Q: The target is the ATP synthase epsilon chain from Alteromonadaceae: MNLDILLPNKVFAKHKNVLRVIVETLEGSYGILPNRRDCTAALAPGILTYEIESGKEIYIAIDQGIVVKKGNDVLVSVRQAIQGIGLSQLREAIKAEFLTLDEKQQEIRFAMDKLESSFLQRLTEFSTGAR

The starting design is an antibody Fv: VH: EVQLVESGGGLVQPGRSLRLSCAASGFTFDVIADHWVRQAPGKGLEWVSGIDDDGSDKDYADSVKGRFTISRDNAKNSLYLQMNSLRAEDTALYYCAKDVLTDPDNYILTAYWGQGTLVTVSS VL: DIQMTQSPSSLSASVGDRVTITCRASQSIFLVLNWFQHKPGKAPKLLIYGASILQSGVPSRFSGSGSGTDFTLTISSLQPEDFATYYCQQTLSFPSITFGQGTKLEIK

This is the structural model for those sequences.
């Protein structure tokens, strides 16, 4: 497969002879293989992984965008991409740079809802005399 | 051990051509790109051109676009720079360099360098 | 195109001094920054990668910090062998890479 990763103003990366591409979609992780159906998917901020002929896996942090597979061509169009640093740093960059304010607020809300549920459970235990 | 040896430098008149070669020896499975980097007398390092592991992606500094062509021959473990329409400002020591992926962290490092080949463009 | 600007262009210091060199990118490069040492007649030598990680065999007196657009190389106690030119490098736009203009470190 041929992989092109595009930013609004330039080509970020190109590679021929890619064996597979793994992306994070809004519906979860999705694998793209050479002899599979054409597809289009919306991308969530996450790690794009591609494998080259040597068996090496390359990791790229990508922002939201779209992926299109048409025949042997895979086109990834995203707002931003990062390559060349370690996987843990790529994940940190996604959290710091790519997540929207709403997504960060949703993470905070989930944490607060979890604390509230734990508090209510303790209150119920005290009311029944449970230990 | 990995060694990089540049060759093909020399004295040439403006408007002429040279072809630089970089021969790699040793085993370098994890090489993902090659570069030409130059240093003019009294100046800093300047990236000239880069090419990925299979030649599918190439790029050039604006100062050399349209005049220089990077290529590779993986069977010979060699990197090339075809330099056409040479100018006095192309006078420099030309290094070849290789990017590798670190294992398991996947950093891209310009970790291997040659000692350079001198190109002098003068009347 | 990502431009890398180093400061200062040159620096005079004595053995034992703490030396600080800065590098500024024209746009965020996150942590995708390397530092090189270059001595006359030698190949460039990688010192630091990922903004702050020491390459194997590099003395611990070298350190790097920063993220985004502003980065710093520090030598905590300058040694005689540290007189060289230092370059920052970005590789975010692979295979395109960019060096800063260099900082020449001279003995006072």
């Amino acid at each position: 497969m041929n992989l092109d990763i595009l930013l609004p103003n330039k080509v970020f990366a190109k590679h021929k002879n890619v064996l597979r591409v793994i992306v994070e979609t809004l519906e979860g992780s999705y694998g793209i293989l050479p002899n599979r159906r054409d597809c289009t998917a919306a991308l969530a901020p996450g790690i794009l992984t591609y494998e080259i002929e040597s068996g090496k896996e390359i990791y790229i942090a990508i922002d939201q965008g779209i992926v299109v597979k048409k025949g042997n061509d895979v086109l990834v169009s995203v707002r931003q991409a990062i390559q060349g640093i370690g996987l843990s740093q790529l994940r940190e960059a996604i959290k710091a740079e790519f997540l929207t304010l709403d997504e960060k607020q949703q993470e905070i809300r989930f944490a607060m809802d979890k604390l509230e549920s734990s508090f209510l459970q303790r209150l119920t235990e005290f009311s029944t005399g449970a230990r | 051990e990995v060694q990089l040896v540049e060759s093909g430098g020399g004295l040439v008149q403006p408007g002429r051509s040279l072809r630089l070669s970089c021969a790699a020896s040793g085993f370098t499975f994890d090489v993902i790109a090659d570069h030409w980097v130059r240093q003019a007398p009294g100046k800093g390092l300047e990236w000239v051109s880069g090419i990925d592991d299979d030649g599918s992606d190439k790029d050039y500094a604006d100062s050399v676009k349209g005049r220089f062509t990077i290529s590779r021959d993986n069977a010979k473990n060699s990197l090339y720079l075809q330099m056409n329409s040479l100018r006095a400002e192309d006078t420099a020591l030309y290094y070849c360099a290789k990017d590798v992926l670190t294992d398991p962290d996947n950093y891209i490092l310009t970790a291997y360098w040659g000692q350079g080949t001198l190109v002098t463009v003068s009347s | 195109d990502i431009q890398m600007t180093q400061s200062p262009s040159s620096l005079s210091a004595s053995v034992g001094d703490r030396v600080t060199i800065t590098c500024r990118a024209s746009q965020s490069i996150f942590l995708v920054l390397n530092w090189f040492q270059h001595k006359p007649g030698k190949a460039p030598k990688l010192l630091i990668y990922g903004a702050s990680i020491l390459q194997s065999g590099v003395p611990s007196r070298f350190s790097g910090s920063g993220s985004g657009t502003d980065f710093t190389l520090t030598i905590s106690s300058l040694q005689p062998e540290d007189f060289a030119t230092y370059y920052c490098q970005q590789t975010l736009s692979f295979p395109s890479i960019t060096f800063g203009q260099g900082t020449k470190l001279e003995i006072k």

Where does it sit?

A: Across the target's strands around Lys14 and Ile58, the loop from Ala81 to Gly86, and the helix that follows. All structures and binding effects here are computed, not measured. Numbering is sequential along each chain; antibody residues are marked VH or VL, and all others are the target's.

Q: In the first trial, does VH p.Asp30Gln with VL p.Thr91Asn enhance predicted affinity over the starting design?

A: No, it is comparable. In CDR-H1, VH Asp30 forms a salt bridge with Lys56, whereas glutamine rests against Ile52 and hydrogen-bonds to Ser54, possibly an even trade. VL position 91 only grazes Gln83 either way. The starting design remains the parent sequence, the best so far, on which each trial builds.

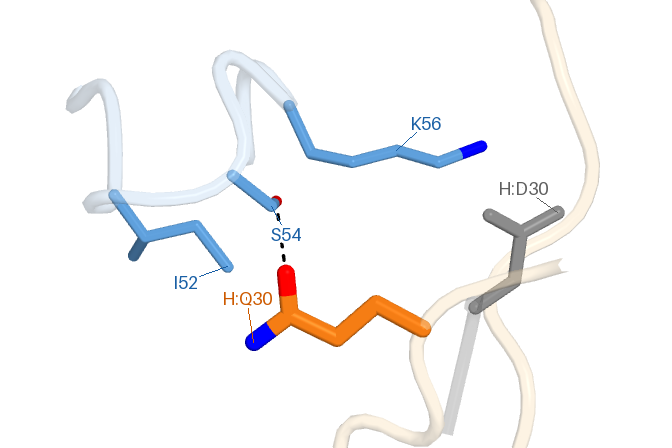
VH p.Asp30Gln near Ile52, Ser54 and Lys56, with the old side chain gray, the new one orange and target residues blue. In every panel, a dashed line is a polar contact in that particular model; a bond that most other predictions lack is treated as absent in the text.

Q: Does VH p.Asn106Leu retain, exceed or fall short of the parent's predicted binding?

A: It falls short. VH Asn106, in CDR-H3, lies against Tyr59 and hydrogen-bonds to the Glu57 backbone. Leucine keeps only the Tyr59 contact, and a bulky nonpolar group may sit poorly beside that polar backbone. The change is dropped.

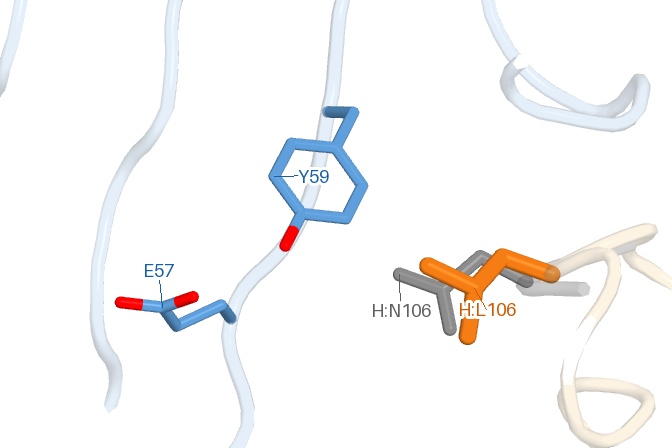
VH p.Asn106Leu with target Glu57 and Tyr59.

Q: Suppose VH p.Tyr107Phe and VL p.Phe30Leu go in together. What happens to binding?

A: Predicted binding decreases sharply, and the antibody cannot be placed reliably. In the parent, VH Tyr107 covers Ile85, Gly86 and Gln89 and hydrogen-bonds to Gln89, while VL Phe30, in CDR-L1, contacts Gln80, Ile82 and Glu97. One change removes a hydroxyl and the other an aromatic ring; either could be responsible. Neither is kept.

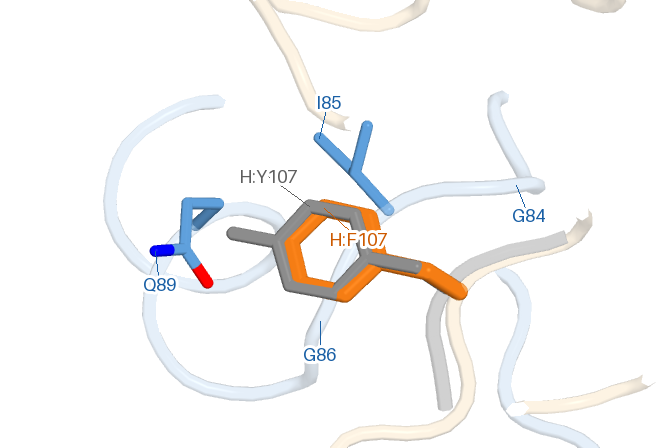
VH p.Tyr107Phe with target Gly84, Ile85, Gly86 and Gln89.

Q: Does VL p.Val32Ala with VL p.Ser93His enhance computed affinity?

A: No, it is diminished, so the parent stands. VL Val32 packs against Ile85, which alanine hardly reaches, while histidine preserves the hydrogen bond from VL Ser93 to Lys10. VL Phe30 picks up Ala93, but VL Leu31 leaves Ile85, VH Tyr107 loses its bond to Gln89, and the VH Asp30 salt bridge breaks. Thinner cover on Ile85 is a plausible cause, though the changes are not separated.

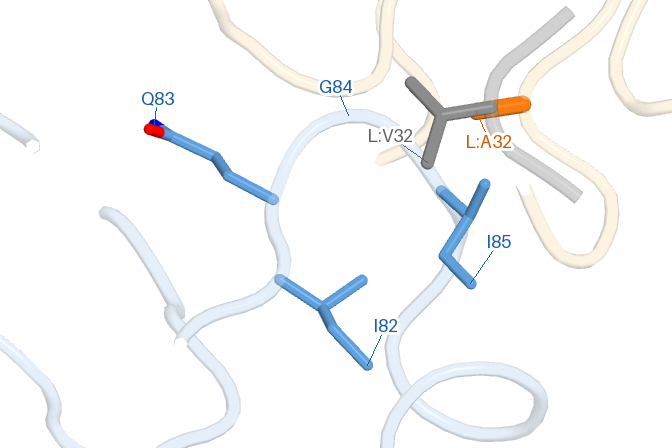
VL p.Val32Ala with target Ile82, Gln83, Gly84 and Ile85.

Q: With VH p.Asp54Thr and VL p.Gly50Leu, is predicted binding retained, exceeded or reduced?

A: It is greatly reduced, with no dependable pose, and both are discarded. VH Asp54, in CDR-H2, only brushes His15, Lys16 and Asn17, and VL Gly50, in CDR-L2, only brushes Ile85 and Gln89. Such light contacts do not explain the loss, although leucine may need room that glycine does not.

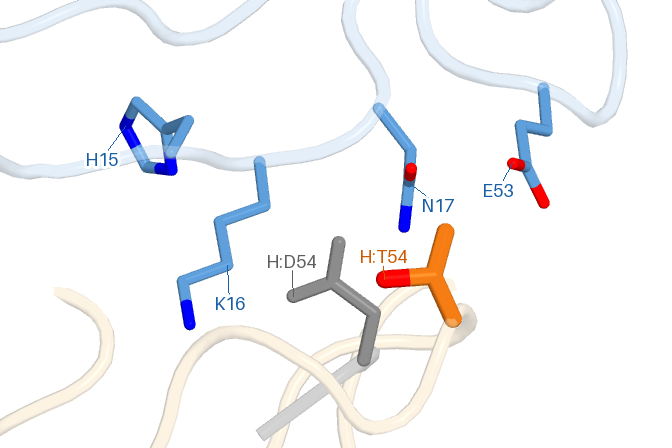
VH p.Asp54Thr with target His15, Lys16, Asn17 and Glu53.

Q: What happens to binding with VH p.Asp30Ser alone?

A: In the prediction it stays put, and so does the parent sequence. Serine gives up the salt bridge and scarcely meets Lys56. Together with the glutamine result, this suggests the charge pair adds little, perhaps because water competes for it.

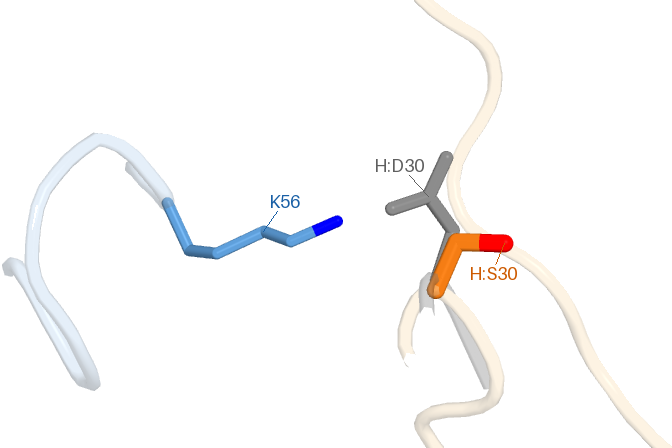
VH p.Asp30Ser with target Lys56.

Q: Does VL p.Phe30Lys with VL p.Ser93Asp enhance predicted affinity?

A: No, it is much diminished, and the pose becomes uncertain, so neither is kept. The changes put charges in place of the ring against Gln80, Ile82 and Glu97 and the hydroxyl bonded to Lys10. Both trials that replace VL Phe30 fare badly, which suggests the ring matters, but each includes another change.

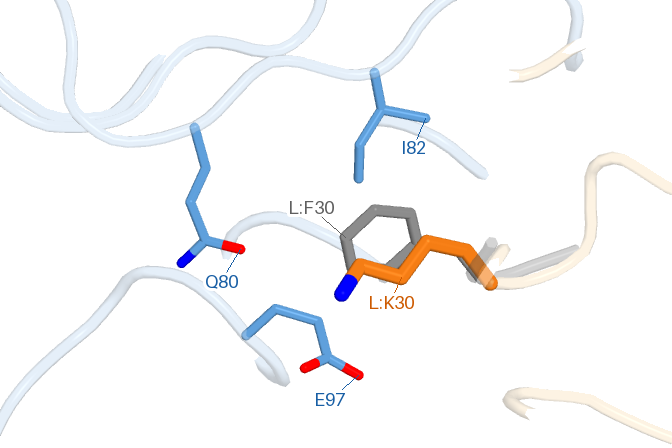
VL p.Phe30Lys with target Gln80, Ile82 and Glu97.

Q: Does VH p.Asp57Leu with VH p.Tyr107Asn retain, exceed or fall short of the parent's modelled binding?

A: It exceeds it, and both enter the parent sequence. VH position 57 trades its contact and backbone hydrogen bond with Lys14 for nonpolar packing on Ala13. VH Asn107 still touches Ile85, but bonds to the Gly86 backbone instead of Gln89. Elsewhere, VH Asp54 gains a hydrogen bond to the Lys16 backbone, the VL Gly50 backbone gains one to Gln89, VH Ser56 shifts from Lys16 to Lys14, and VL Ser93 releases Lys10. The interface seems to resettle, and neither change can take sole credit.

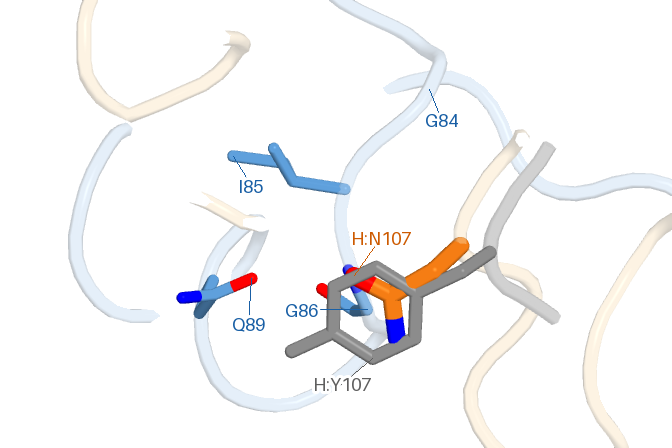
VH p.Tyr107Asn with target Gly84, Ile85, Gly86 and Gln89.

Q: Suppose VL p.Leu92Tyr is introduced. What happens to binding?

A: Predicted binding increases, and the change is carried forward. Leucine at this CDR-L3 position packs against Ile82. Tyrosine does too and adds a hydrogen bond to Gln80, so a ring with a polar tip appears to suit this mixed surface.

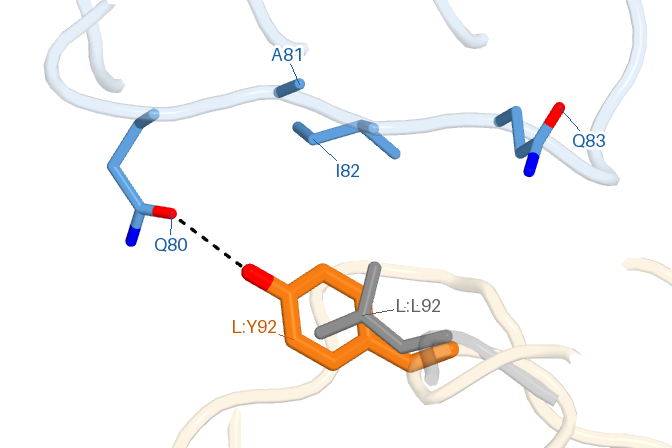
VL p.Leu92Tyr with target Gln80, Ala81, Ile82 and Gln83.

Q: Does VH p.Asn106Gly enhance computed affinity over the parent sequence?

A: Yes, it is enhanced, and glycine is kept. The bond to the Glu57 backbone disappears, leaving only glancing contact with Tyr59 and Ile85, and VH Asp103 loses a salt bridge with Lys56. However, VH Asp54 gains a hydrogen bond to His15, and VL Phe30 packs against Gln80. Since leucine also lacks the Glu57 bond yet does worse, small size or backbone freedom may matter more here than that bond.

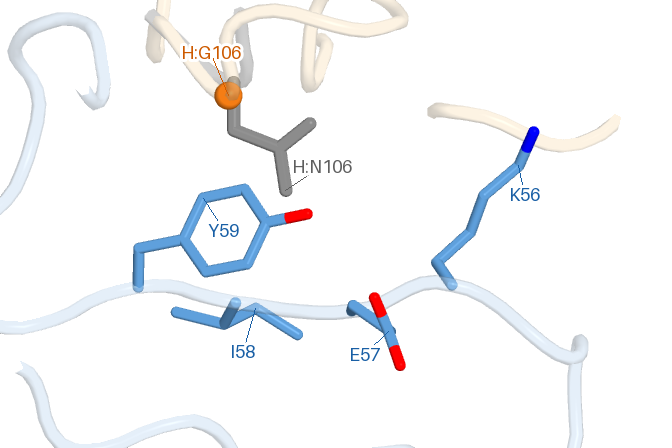
VH p.Asn106Gly with target Lys56, Glu57, Ile58 and Tyr59.

Q: With VH p.Ile108His and VL p.Phe94Leu, is predicted binding retained, exceeded or reduced?

A: It is reduced, and both are dropped. VH Ile108 lies against Gly84, their backbones hydrogen-bonded; histidine loses that pairing and meets Gly86 instead. VH Asp53 and VH Asp54 also lose their bonds to His15, suggesting a shifted pose. VL position 94 only skims Phe12 and Gln83 either way, making histidine the likelier, though unproven, cause.

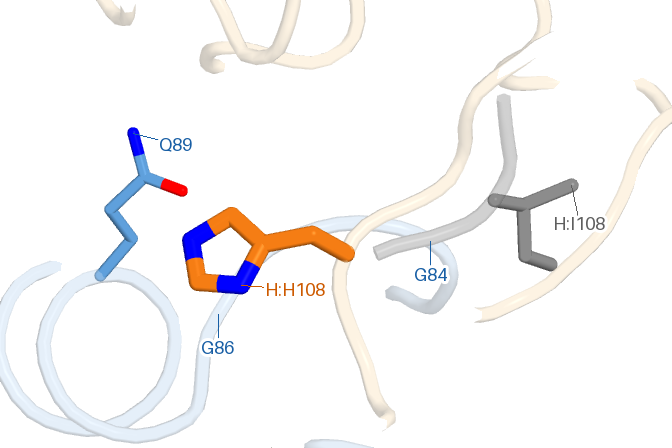
VH p.Ile108His with target Gly84, Gly86 and Gln89, the old binder overlaid on the new pose.

Q: What happens to binding with VH p.Val100Ile and VH p.Asn107Tyr?

A: It is predicted to stay put, so the parent is unchanged. VH position 100 has no lasting target contact with either residue. Tyrosine gives up the Gly86 backbone bond and recovers its contacts with Gly86 and Gln89, including the Gln89 hydrogen bond, while VL Tyr92 loses bonds to Gln80 and the Ala81 backbone. Both asparagine and tyrosine therefore seem workable at VH position 107.

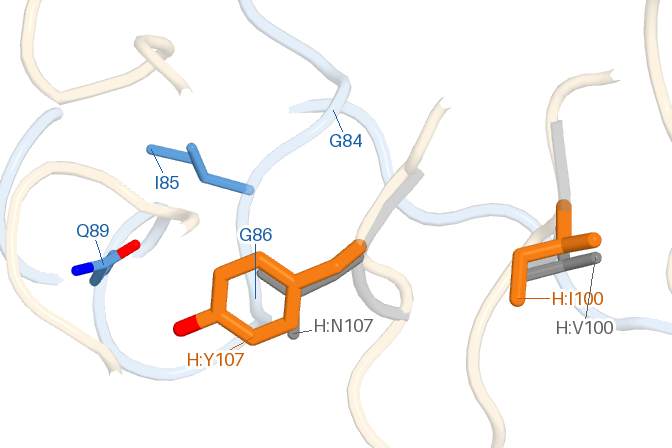
VH p.Asn107Tyr and VH p.Val100Ile with target Gly84, Ile85, Gly86 and Gln89.

Q: Does VH p.Asp52Asn with VL p.Leu31Lys enhance predicted affinity?

A: Yes, it is enhanced, and both join the parent sequence. VH Asp52 hardly touches Lys14 and His15, whereas asparagine, which can donate hydrogen bonds, bonds to the Lys14 backbone, as VH Ser56 now does too. VL Lys31 exchanges leucine's packing on Ile85 and Gln89 for a salt bridge with Glu92. VL Phe30 moves from Gln80 and Ile82 onto Ile85 and Glu92, perhaps filling in for leucine, and VL Tyr92 loses its Gln80 bond. Either change could supply the gain.

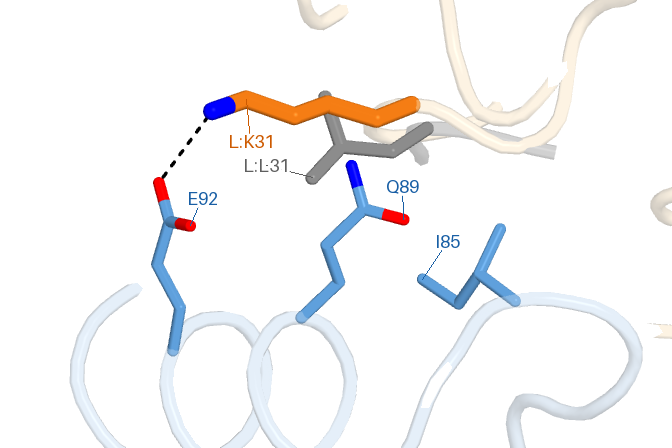
VL p.Leu31Lys with target Ile85, Gln89 and Glu92.

Q: Does VH p.Ile108Thr retain, exceed or fall short of the parent's computed binding?

A: It retains it, and the parent stands. Threonine, beta-branched like isoleucine, keeps both the packing and the backbone hydrogen bond with Gly84, while VH Asp30 gains contact with Lys56. Alongside the histidine trial, this suggests backbone pairing matters more than a nonpolar side chain.

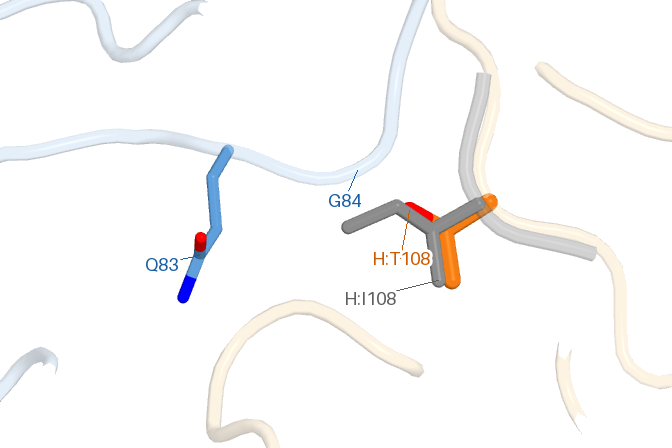
VH p.Ile108Thr with target Gln83 and Gly84.

Q: Which design is best overall?

A: The one carrying VH p.Asp52Asn, p.Asp57Leu, p.Asn106Gly and p.Tyr107Asn, with VL p.Leu31Lys and p.Leu92Tyr. It is predicted to bind far better than the start, with a confidently modelled interface.

Its sequence is: VH: EVQLVESGGGLVQPGRSLRLSCAASGFTFDVIADHWVRQAPGKGLEWVSGINDDGSLKDYADSVKGRFTISRDNAKNSLYLQMNSLRAEDTALYYCAKDVLTDPDGNILTAYWGQGTLVTVSS VL: DIQMTQSPSSLSASVGDRVTITCRASQSIFKVLNWFQHKPGKAPKLLIYGASILQSGVPSRFSGSGSGTDFTLTISSLQPEDFATYYCQQTYSFPSITFGQGTKLEIK

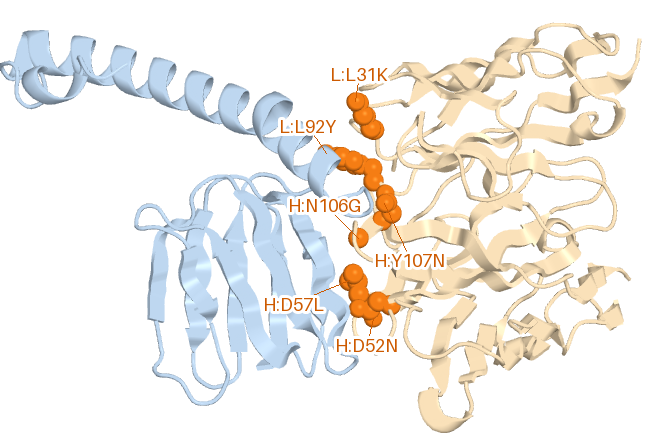
The whole final complex, with the target pale blue, the binder pale orange and side chains that differ from the start as orange spheres.

Q: What does this target want from a binder?

A: The predictions favor hydrogen bonds to its exposed backbone, supported by nonpolar packing. In CDR-H2, short polar residues, VH Asn52, Asp53, Asp54 and Ser56, engage Lys14 through Lys16, while VH Leu57 ends up against Val11. In CDR-H3, VH Leu101 covers Lys56 and Ile58, and the backbones of VH Asp105 and VH Ile108 pair with Leu87 and Gly84. The favored residues there are glycine at VH 106, asparagine or tyrosine at VH 107, and isoleucine or threonine at VH 108. VL Phe30 and VL Val32 cover Ile85, VL Tyr92 covers Ile82, and VL Lys31 offers a positive charge to Glu92.

The predictions are indifferent to the VH Asp30 salt bridge and disfavor leucine at VH 106. On the weaker evidence of paired changes, they also argue against replacing VL Phe30, shrinking VL Val32, putting histidine at VH 108, or combining threonine at VH 54 with leucine at VL 50.